A phenylalanine, flanked by a tyrosine and small side chains, marks a binding site on the β-strands of the bacterial minor curlin subunit. The binder is a nanobody. All structures and binding effects described here come from computation, and none is an experimental finding.

Target: MGQVGTDNSARVRQEGSKLLSVISQEGGNNRAKVDQAGNYNFAYIEQTGNANDASISQSAYGNSAAIIQKGSGNKANITQYGTQKTAVVVQKQSHMAIRVTQR

Starting nanobody: QVQLVESGGGLVQAGGSLRLSCAASGFTINVYFAHWYRQAPGKEREWVAAIIVRIGRTHYADSVKGRFTISRDNAKNTVYLQMNSLKPEDTAVYYCNVAALVGGYIGSGYWGQGTQVTVSS

The two are predicted to dock like this:
């Protein structure tokens, strides 16, 4: 995990094999969570700004998710239950909320 | 609709090399993640390699590490898989998958139609 700034937080939980999580935080008070279960799931969170909240939850097999937040007060959640699903959320404004669920 | 086209497959002797390409046709997309997968007859599709495009970070399945290299040409919006020291067990249809945004705030995964790689002993 790479963090630049103050009071950023990141949590990664991984239960399985061949799980990749990369979190990059720049600014302050950003929160990132990655929960990965299963195998070959890939997650990327990039937060640049303040008070952004990103959560990725992946299960099963071969899922890929990216959340990119470049403003303030954004919230994004990606949840992937199926296999070999791909989702990207990009928030370049402020105070946006986006939730993606893939089965 | 985004469509990806893989190319560069073919028949090669064991120990040889091939370079696969994966390109989007006809429009501009922003790629954030790219993967190569492969599927041999009678087997499940398996992950081969990944690249996080923004930072250039690459990852590989143990079976190909040290032999295969995933890369991207930002100018051409093309993803490559360089395959060296090929083995018969690398024989498969190879697929690219990208996590990309065409417009708006929510992107999706896009798959190519696959390219056949056959490695003879």
């Amino acid at each position: 995990m790479g963090q630049v700034g103050t009071d950023n937080s990141a949590r990664v939980r991984q239960e399985g094999s061949k799980l990749l999580s990369v979190i990059s935080q720049e600014g302050g008070n950003n929160r990132a969570k990655v929960d990965q279960a299963g195998n070959y799931n890939f997650a990327y969170i990039e937060q640049t700004g303040n008070a952004n909240d990103a959560s990725i939850s992946q299960s099963a097999y071969g899922n890929s998710a990216a959340i990119i937040q470049k403003g303030s007060g954004n919230k994004a959640n990606i949840t992937q239950y199926g296999t070999q699903k791909t989702a990207v959320v990009v928030q370049k404004q402020s105070h946006m909320a986006i939730r993606v669920t893939q089965r | 609709q985004v469509q990806l086209v893989e190319s560069g497959g073919g028949l090669v002797q064991a120990g040889g090399s091939l370079r696969l390409s994966c390109a989007a046709s006809g429009f501009t997309i922003n790629v954030y993640f790219a993967h190569w997968y492969r599927q041999a007859p009678g087997k499940e599709r398996e992950w081969v390699a990944a690249i996080i495009v923004r930072i250039g970070r690459t990852h590989y399945a143990d079976s190909v590490k040290g032999r295969f290299t995933i890369s991207r040409d930002n100018a051409k919006n093309t993803v490559y898989l360089q395959m060296n020291s090929l083995k018969p067990e690398d024989t498969a249809v190879y697929y690219c998958n990208v996590a990309a945004l065409v417009g708006g705030y929510i992107g999706s995964g896009y798959w190519g139609q696959g390219t056949q790689v056959t490695v003879s002993s």

Numbering runs sequentially along each chain, without an antibody scheme. Every mutation is in the binder, and each trial is compared with the parent sequence, the best design so far.

## Trial 1: CDR3

Problem: How is the predicted favourability of binding affected by Asn97→Val, Ala100→Gly and Gly107→Arg?

Solution: It goes down sharply. In the parent sequence, Asn97 hydrogen-bonds to target Thr86, while Ala100 grazes target Val88 and Gly107 pairs with its backbone. The variant cannot be placed reliably. Valine lacks a polar side chain and arginine may crowd the backbone pairing, but neither is tested alone.

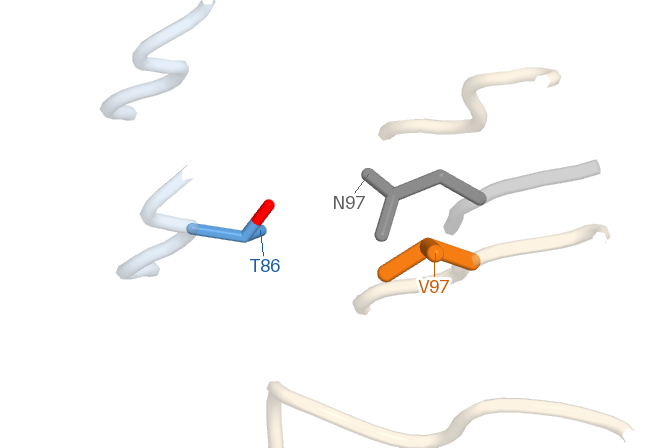
Asn97→Val beside target Thr86, with the old side chain gray, the new one orange and target residues blue. These views use one predicted model apiece and draw its polar contacts as dashes; the text follows the consensus of the predictions, so the two can differ.

## Trial 2: CDR2 and CDR3

Problem: Compared with the parent sequence, does the Arg54→Lys, Ala100→Asn, Ser108→Tyr version have improved predicted binding?

Solution: No, it declines. Arg54 forms a salt bridge with target Glu46, despite lying near target Lys70. Lys54 loses the bridge and sits near another positive charge, target Lys92. Asn100 finds no lasting partner, though Tyr108 reaches target Val100 and Gln102. Binder Asp62 also loses its bridge to target Lys18, suggesting that the whole nanobody shifts.

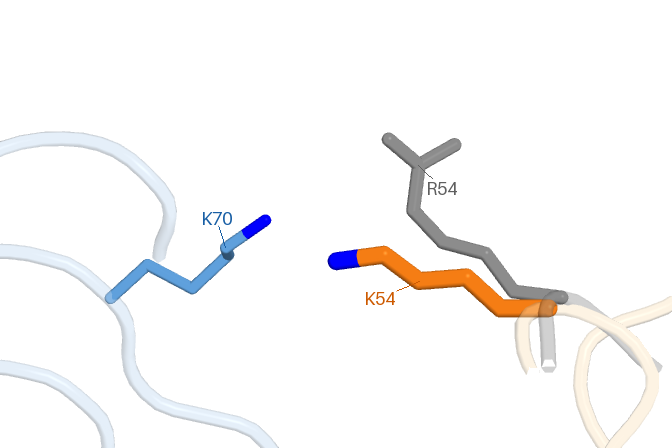
Arg54→Lys with target Lys70, the old binder laid onto the new pose.

## Trial 3: Positions 52, 107 and 108

Problem: For the Ile52→Tyr, Gly107→Asp, Ser108→Gly variant, in which direction does predicted binding move?

Solution: Steeply downward. Ile52 rests against target Val22 and Tyr44, Gly107 pairs with target Val88, and Ser108 skims target Thr86. No dependable pose emerges afterwards. Tyrosine may be too bulky, or aspartate may disturb the backbone pairing.

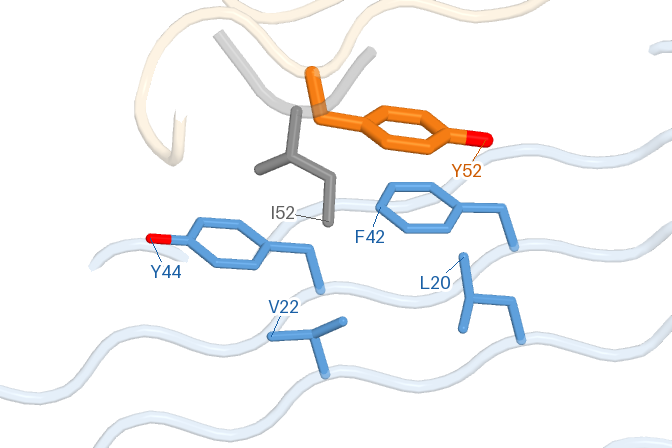
Ile52→Tyr among target Leu20, Val22, Phe42 and Tyr44.

## Trial 4: Position 33

Problem: Is modelled binding lower or higher after Phe33→Gly?

Solution: Much lower. This CDR1 ring lies against target Phe42, Ala65 and Ala66, and without it the binder's position becomes uncertain. The small alanines probably leave a hollow that phenylalanine fills and glycine cannot.

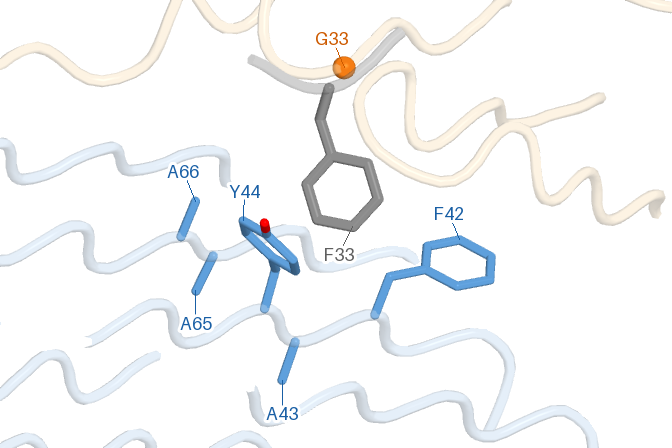
Phe33→Gly with target Phe42, Tyr44, Ala65 and Ala66.

## Trial 5: All three loops

Problem: Say we introduce Phe33→Tyr, His59→Leu and Gly109→Tyr. Is the prediction a gain, a loss or no real change?

Solution: A large loss. The mutations alter the ring beside target Phe42, the CDR2 contact with target Leu20 and a light CDR3 touch on target Thr86. The model finds no convincing arrangement. Burying a hydroxyl at position 33 could be costly, but the other mutations may be responsible.

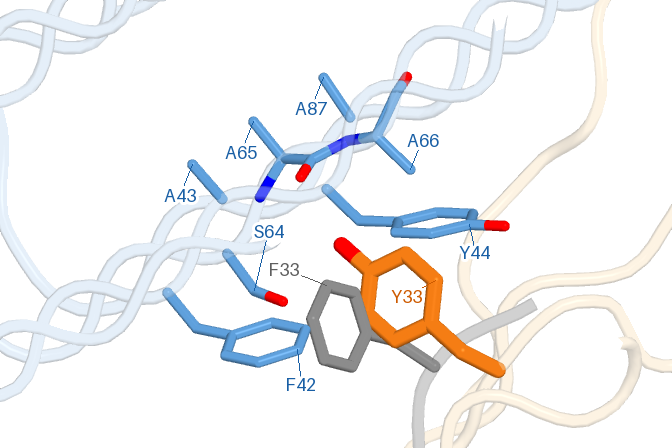
Phe33→Tyr near target Phe42, Ser64, Ala65 and Ala66.

## Trial 6: Position 101

Problem: Would Leu101→Val improve predicted binding?

Solution: Probably not; it looks unchanged. In CDR3, leucine touches target Val90, whereas the shorter valine touches target Val88. One hydrophobic contact apparently substitutes for another, and the parent sequence stays.

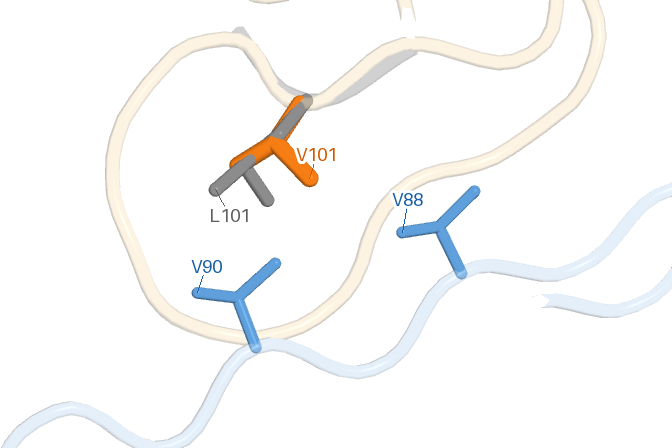
Leu101→Val beside target Val88 and Val90.

## Trial 7: Position 32

Problem: How does Tyr32→Arg affect the computed favourability of binding?

Solution: It falls steeply. Tyr32, in CDR1, covers target Ile68, Val88 and Val90, while the arginine variant has no trustworthy pose. This hydrophobic patch likely suits a flat ring better than a flexible, charged side chain.

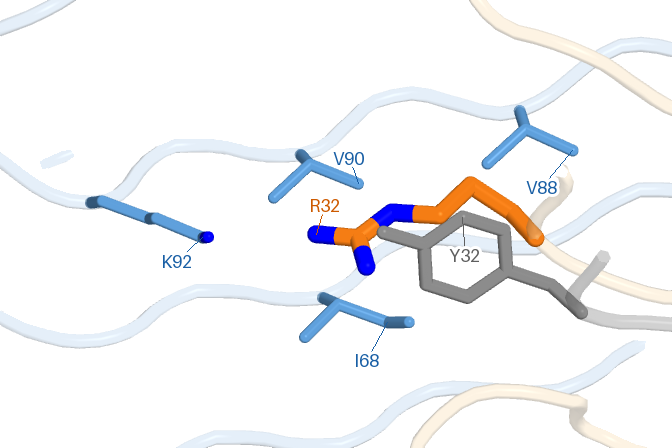
Tyr32→Arg with target Ile68, Val88, Val90 and Lys92.

## Trial 8: Position 57

Problem: Does the Arg57→Glu version have better predicted binding than the parent sequence?

Solution: No, they are on a par. Arg57, in CDR2, leans on target Val22, while glutamate only brushes target Leu20 and Val22. Neither forms a salt bridge, which may explain why reversing the charge matters little. Arginine stays.

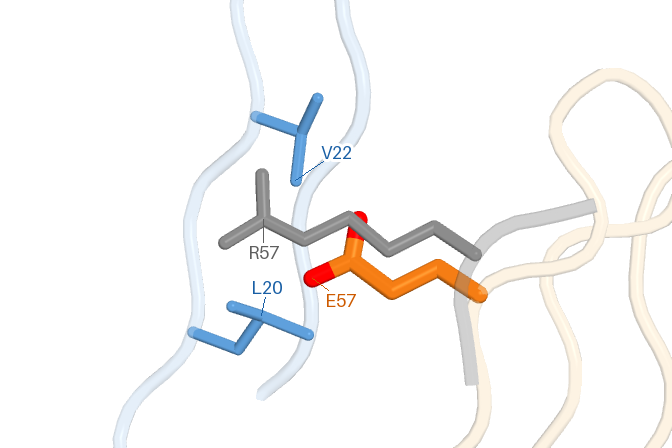
Arg57→Glu near target Leu20 and Val22.

## Trial 9: Position 97

Problem: Which way does predicted binding move with Asn97→His?

Solution: Upward: it improves. Histidine keeps asparagine's hydrogen bond to target Thr86 and also lays its ring against that residue. This pairing of polarity and surface contact plausibly explains the gain. Elsewhere, binder Ile55 meets target Tyr44, and binder Arg54 loses some packing with target Glu46. His97 joins the parent sequence.

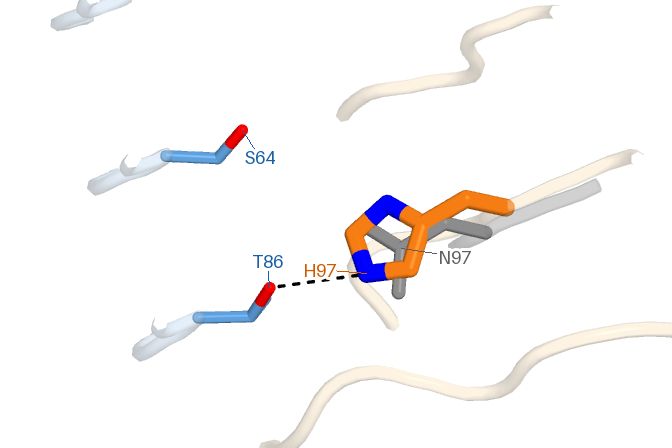
Asn97→His beside target Ser64 and Thr86.

## Trial 10: Position 50

Problem: Is computed binding lower or higher after Ala50→Val?

Solution: Neither; it is essentially the same. Both side chains touch target Phe42 from CDR2. Binder Ile52 gains contact with that ring as binder Trp47 loses it, and binder Phe33 leaves target Ala43 and Tyr44. Packing seems merely redistributed, and the parent sequence stays.

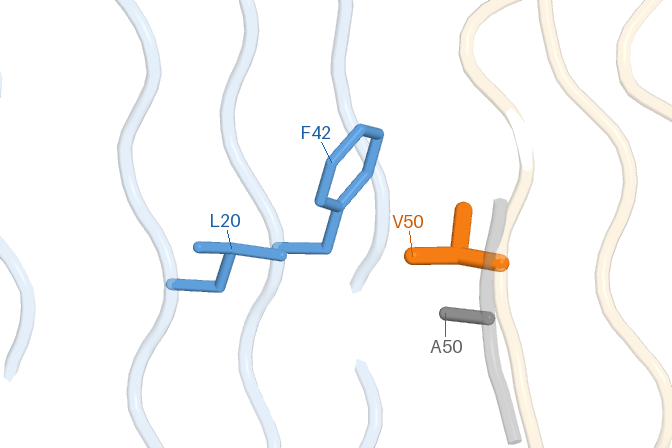
Ala50→Val with target Leu20 and Phe42.

## Trial 11: Positions 57, 97 and 109

Problem: Suppose we make Arg57→Glu, His97→Asn and Gly109→Asp. Does the model predict gain, loss or no real change?

Solution: A heavy loss. Glu57 grazes target Leu20 and Val22, as in trial 8. Asn97 keeps the hydrogen bond to target Thr86 but loses the ring contact. Asp109 presses against that threonine, and binder Phe33 leaves target Phe42. Undoing trial 9 probably contributes, and so may the new charge at 109.

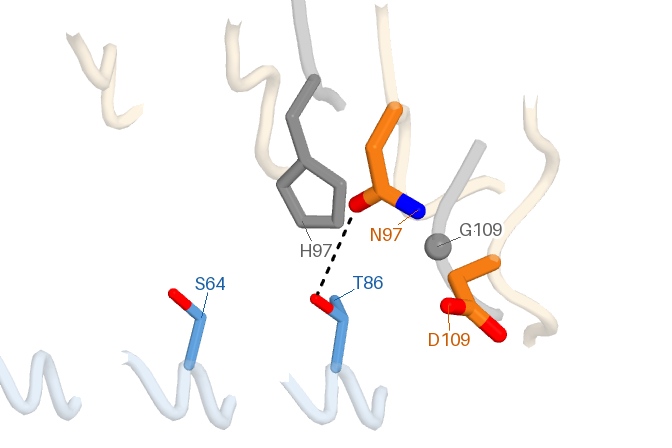
His97→Asn and Gly109→Asp near target Ser64 and Thr86.

## Trial 12: Position 32

Problem: Would Tyr32→Trp make the binder better in the model?

Solution: Probably not; it looks far worse. Tryptophan keeps tyrosine's contacts with target Ile68, Val88 and Val90 and adds target Tyr44. These contacts do not explain the drop, though the larger ring may fit awkwardly. Touching more of the target does not guarantee improvement.

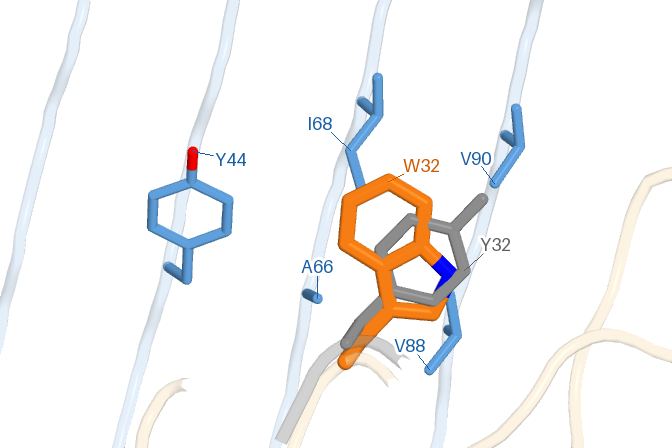
Tyr32→Trp among target Tyr44, Ile68, Val88 and Val90.

## Trial 13: Positions 50, 101 and 105

Problem: How is predicted binding affected by Ala50→Val, Leu101→Val and Tyr105→Asn?

Solution: It goes up. Val50 stays against target Phe42, and position 101 moves from target Val90 to Val88. In CDR3, Asn105 gives up tyrosine's contact with target Met96 but keeps target Ile98 and the backbone pairing with Val90, adding a side-chain hydrogen bond to that backbone. Each valine was neutral alone earlier, which points toward Asn105, although the combination may matter. All three enter the parent sequence.

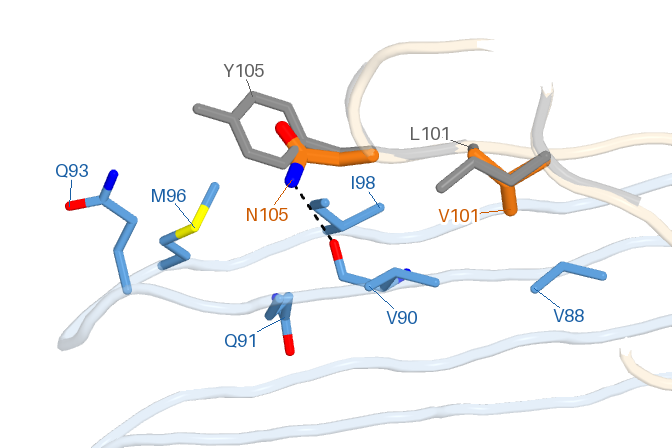
Tyr105→Asn and Leu101→Val with target Val88, Val90, Met96 and Ile98.

## Trial 14: CDR1 and CDR3

Problem: Does the Tyr32→Asn, Ser108→Leu, Gly109→Trp version improve on the parent sequence's predicted binding?

Solution: No, it declines greatly. The binder no longer settles into a credible pose. Asparagine removes the ring covering target Ile68, Val88 and Val90, while bulky residues replace small ones that only skim target Thr86. Lost packing and crowding are both possible causes.

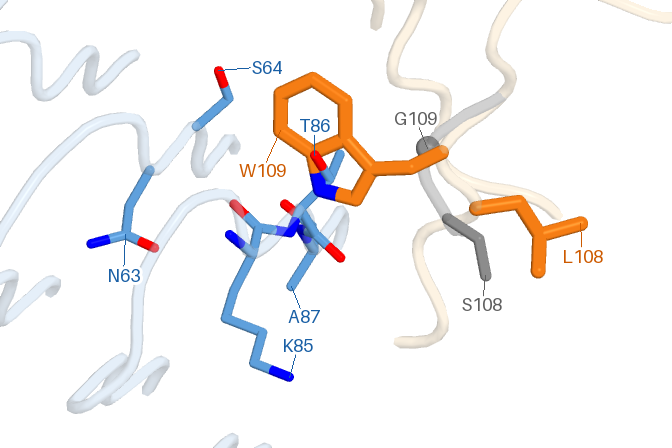
Gly109→Trp and Ser108→Leu near target Ser64, Lys85 and Thr86, the variant laid onto the earlier design's pose.

## Trial 15: Positions 32, 57 and 100

Problem: In which direction do Tyr32→Leu, Arg57→Lys and Ala100→Ile move modelled binding?

Solution: Downward: it deteriorates. Leu32 keeps target Ile68 and Val88 but misses Val90. Position 57 remains marginal, and Ile100 loses alanine's faint touch on target Val88. Poorer coverage of the hydrophobic patch is a plausible cause, though it is not isolated.

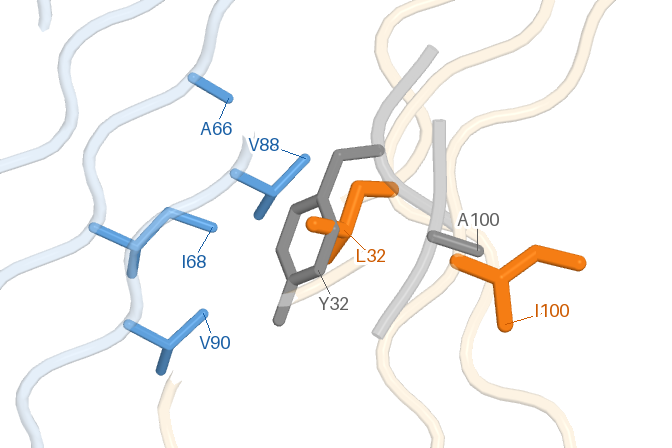
Tyr32→Leu and Ala100→Ile with target Ile68, Val88 and Val90.

## Trial 16: Positions 32, 57 and 97

Problem: Is predicted binding lower or higher after Tyr32→Phe, Arg57→Lys and His97→Asp?

Solution: Lower. Phe32 preserves tyrosine's hydrophobic contacts, and Lys57 drifts clear of the target. Asp97 hydrogen-bonds to target Thr86 but lacks histidine's packing. That loss would fit trials 9 and 11, although the new charge or the missing tyrosine hydroxyl could also matter.

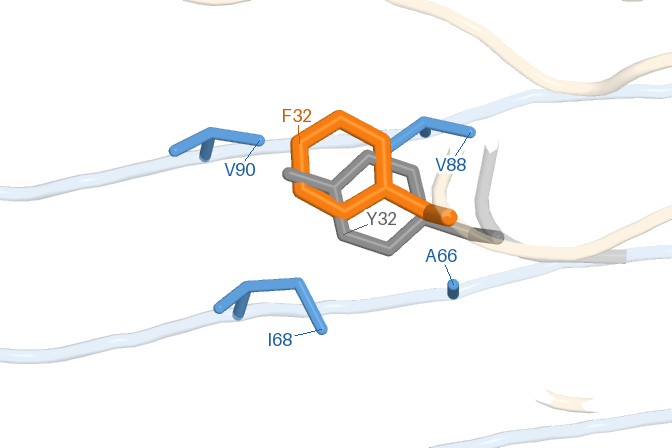
Tyr32→Phe beside target Ala66, Ile68, Val88 and Val90.

## Trial 17: Position 55

Problem: Say we introduce Ile55→Leu. Is a gain, a loss or no real change expected?

Solution: No real change. Both side chains rest on target Tyr44 from CDR2. They share size and hydrophobicity, and their different branching appears unimportant here. The parent sequence keeps isoleucine.

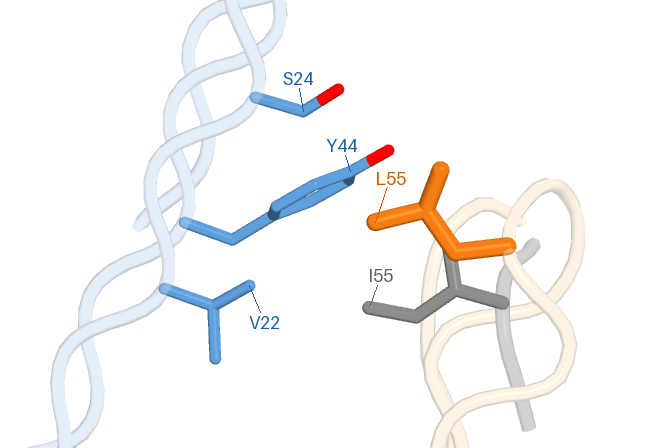
Ile55→Leu near target Val22, Ser24 and Tyr44.

## Trial 18: Position 99

Problem: Would Ala99→Gly improve computed binding?

Solution: Probably, yes. Either CDR3 residue only grazes target Thr86 and Val88, so the direct contacts do not explain the gain. Binder Phe33 shifts from target Ala43, Tyr44 and Ala65 toward Thr86, while binder Ile52 meets target Phe42 and binder Arg54 packs against target Glu46. Removing the methyl group may give neighbouring side chains room to settle. Gly99 is kept.

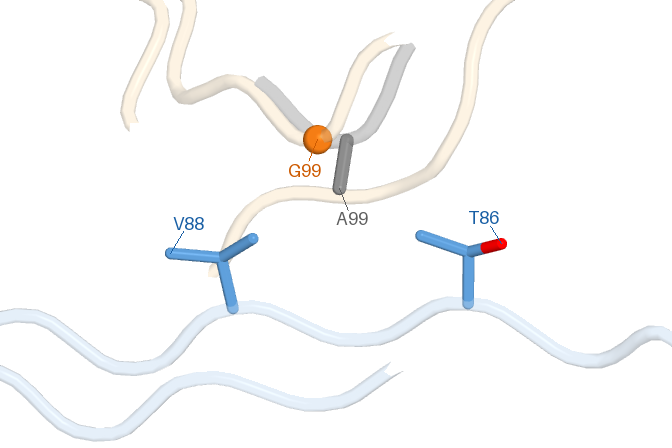
Ala99→Gly beside target Thr86 and Val88.

## The resulting design

The best design overall carries Ala50→Val, Asn97→His, Ala99→Gly, Leu101→Val and Tyr105→Asn. Its interface is modelled confidently, and its predicted binding is far better than that of the starting nanobody.

Final nanobody: QVQLVESGGGLVQAGGSLRLSCAASGFTINVYFAHWYRQAPGKEREWVAVIIVRIGRTHYADSVKGRFTISRDNAKNTVYLQMNSLKPEDTAVYYCHVGAVVGGNIGSGYWGQGTQVTVSS

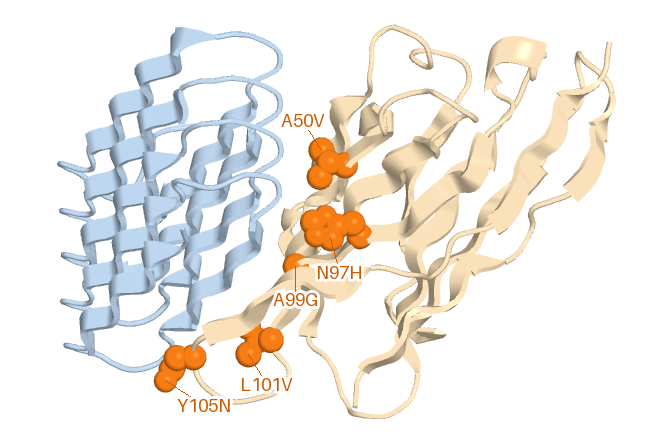
The whole final complex, with the target pale blue, the binder pale orange and side chains that differ from the start shown as orange spheres.

## What this target wants

The predictions favour two well-fitted rings in CDR1: Phe33 against target Phe42 and Ala66, and Tyr32 across target Ile68, Val88 and Val90. Glycine at 33 and arginine or tryptophan at 32 each fare far worse alone.

In CDR3, they favour histidine at 97, which both hydrogen-bonds to and rests against target Thr86, and glycine at 99. Binder Asn105 and Gly107 pair with the backbone of target Val90 and Val88, while binder Ile106 covers target Ile98 and Val100.

In CDR2, the best model places compact hydrophobic residues at 50 and 52 around target Phe42, with Arg54 bridging to target Glu46. Binder positions 50, 55 and 101 tolerate the modest hydrophobic swaps tried, and 57 tolerates a charge reversal.

The predictions also argue against bulky or charged replacements at binder positions 107 to 109, though these were only tried alongside other mutations.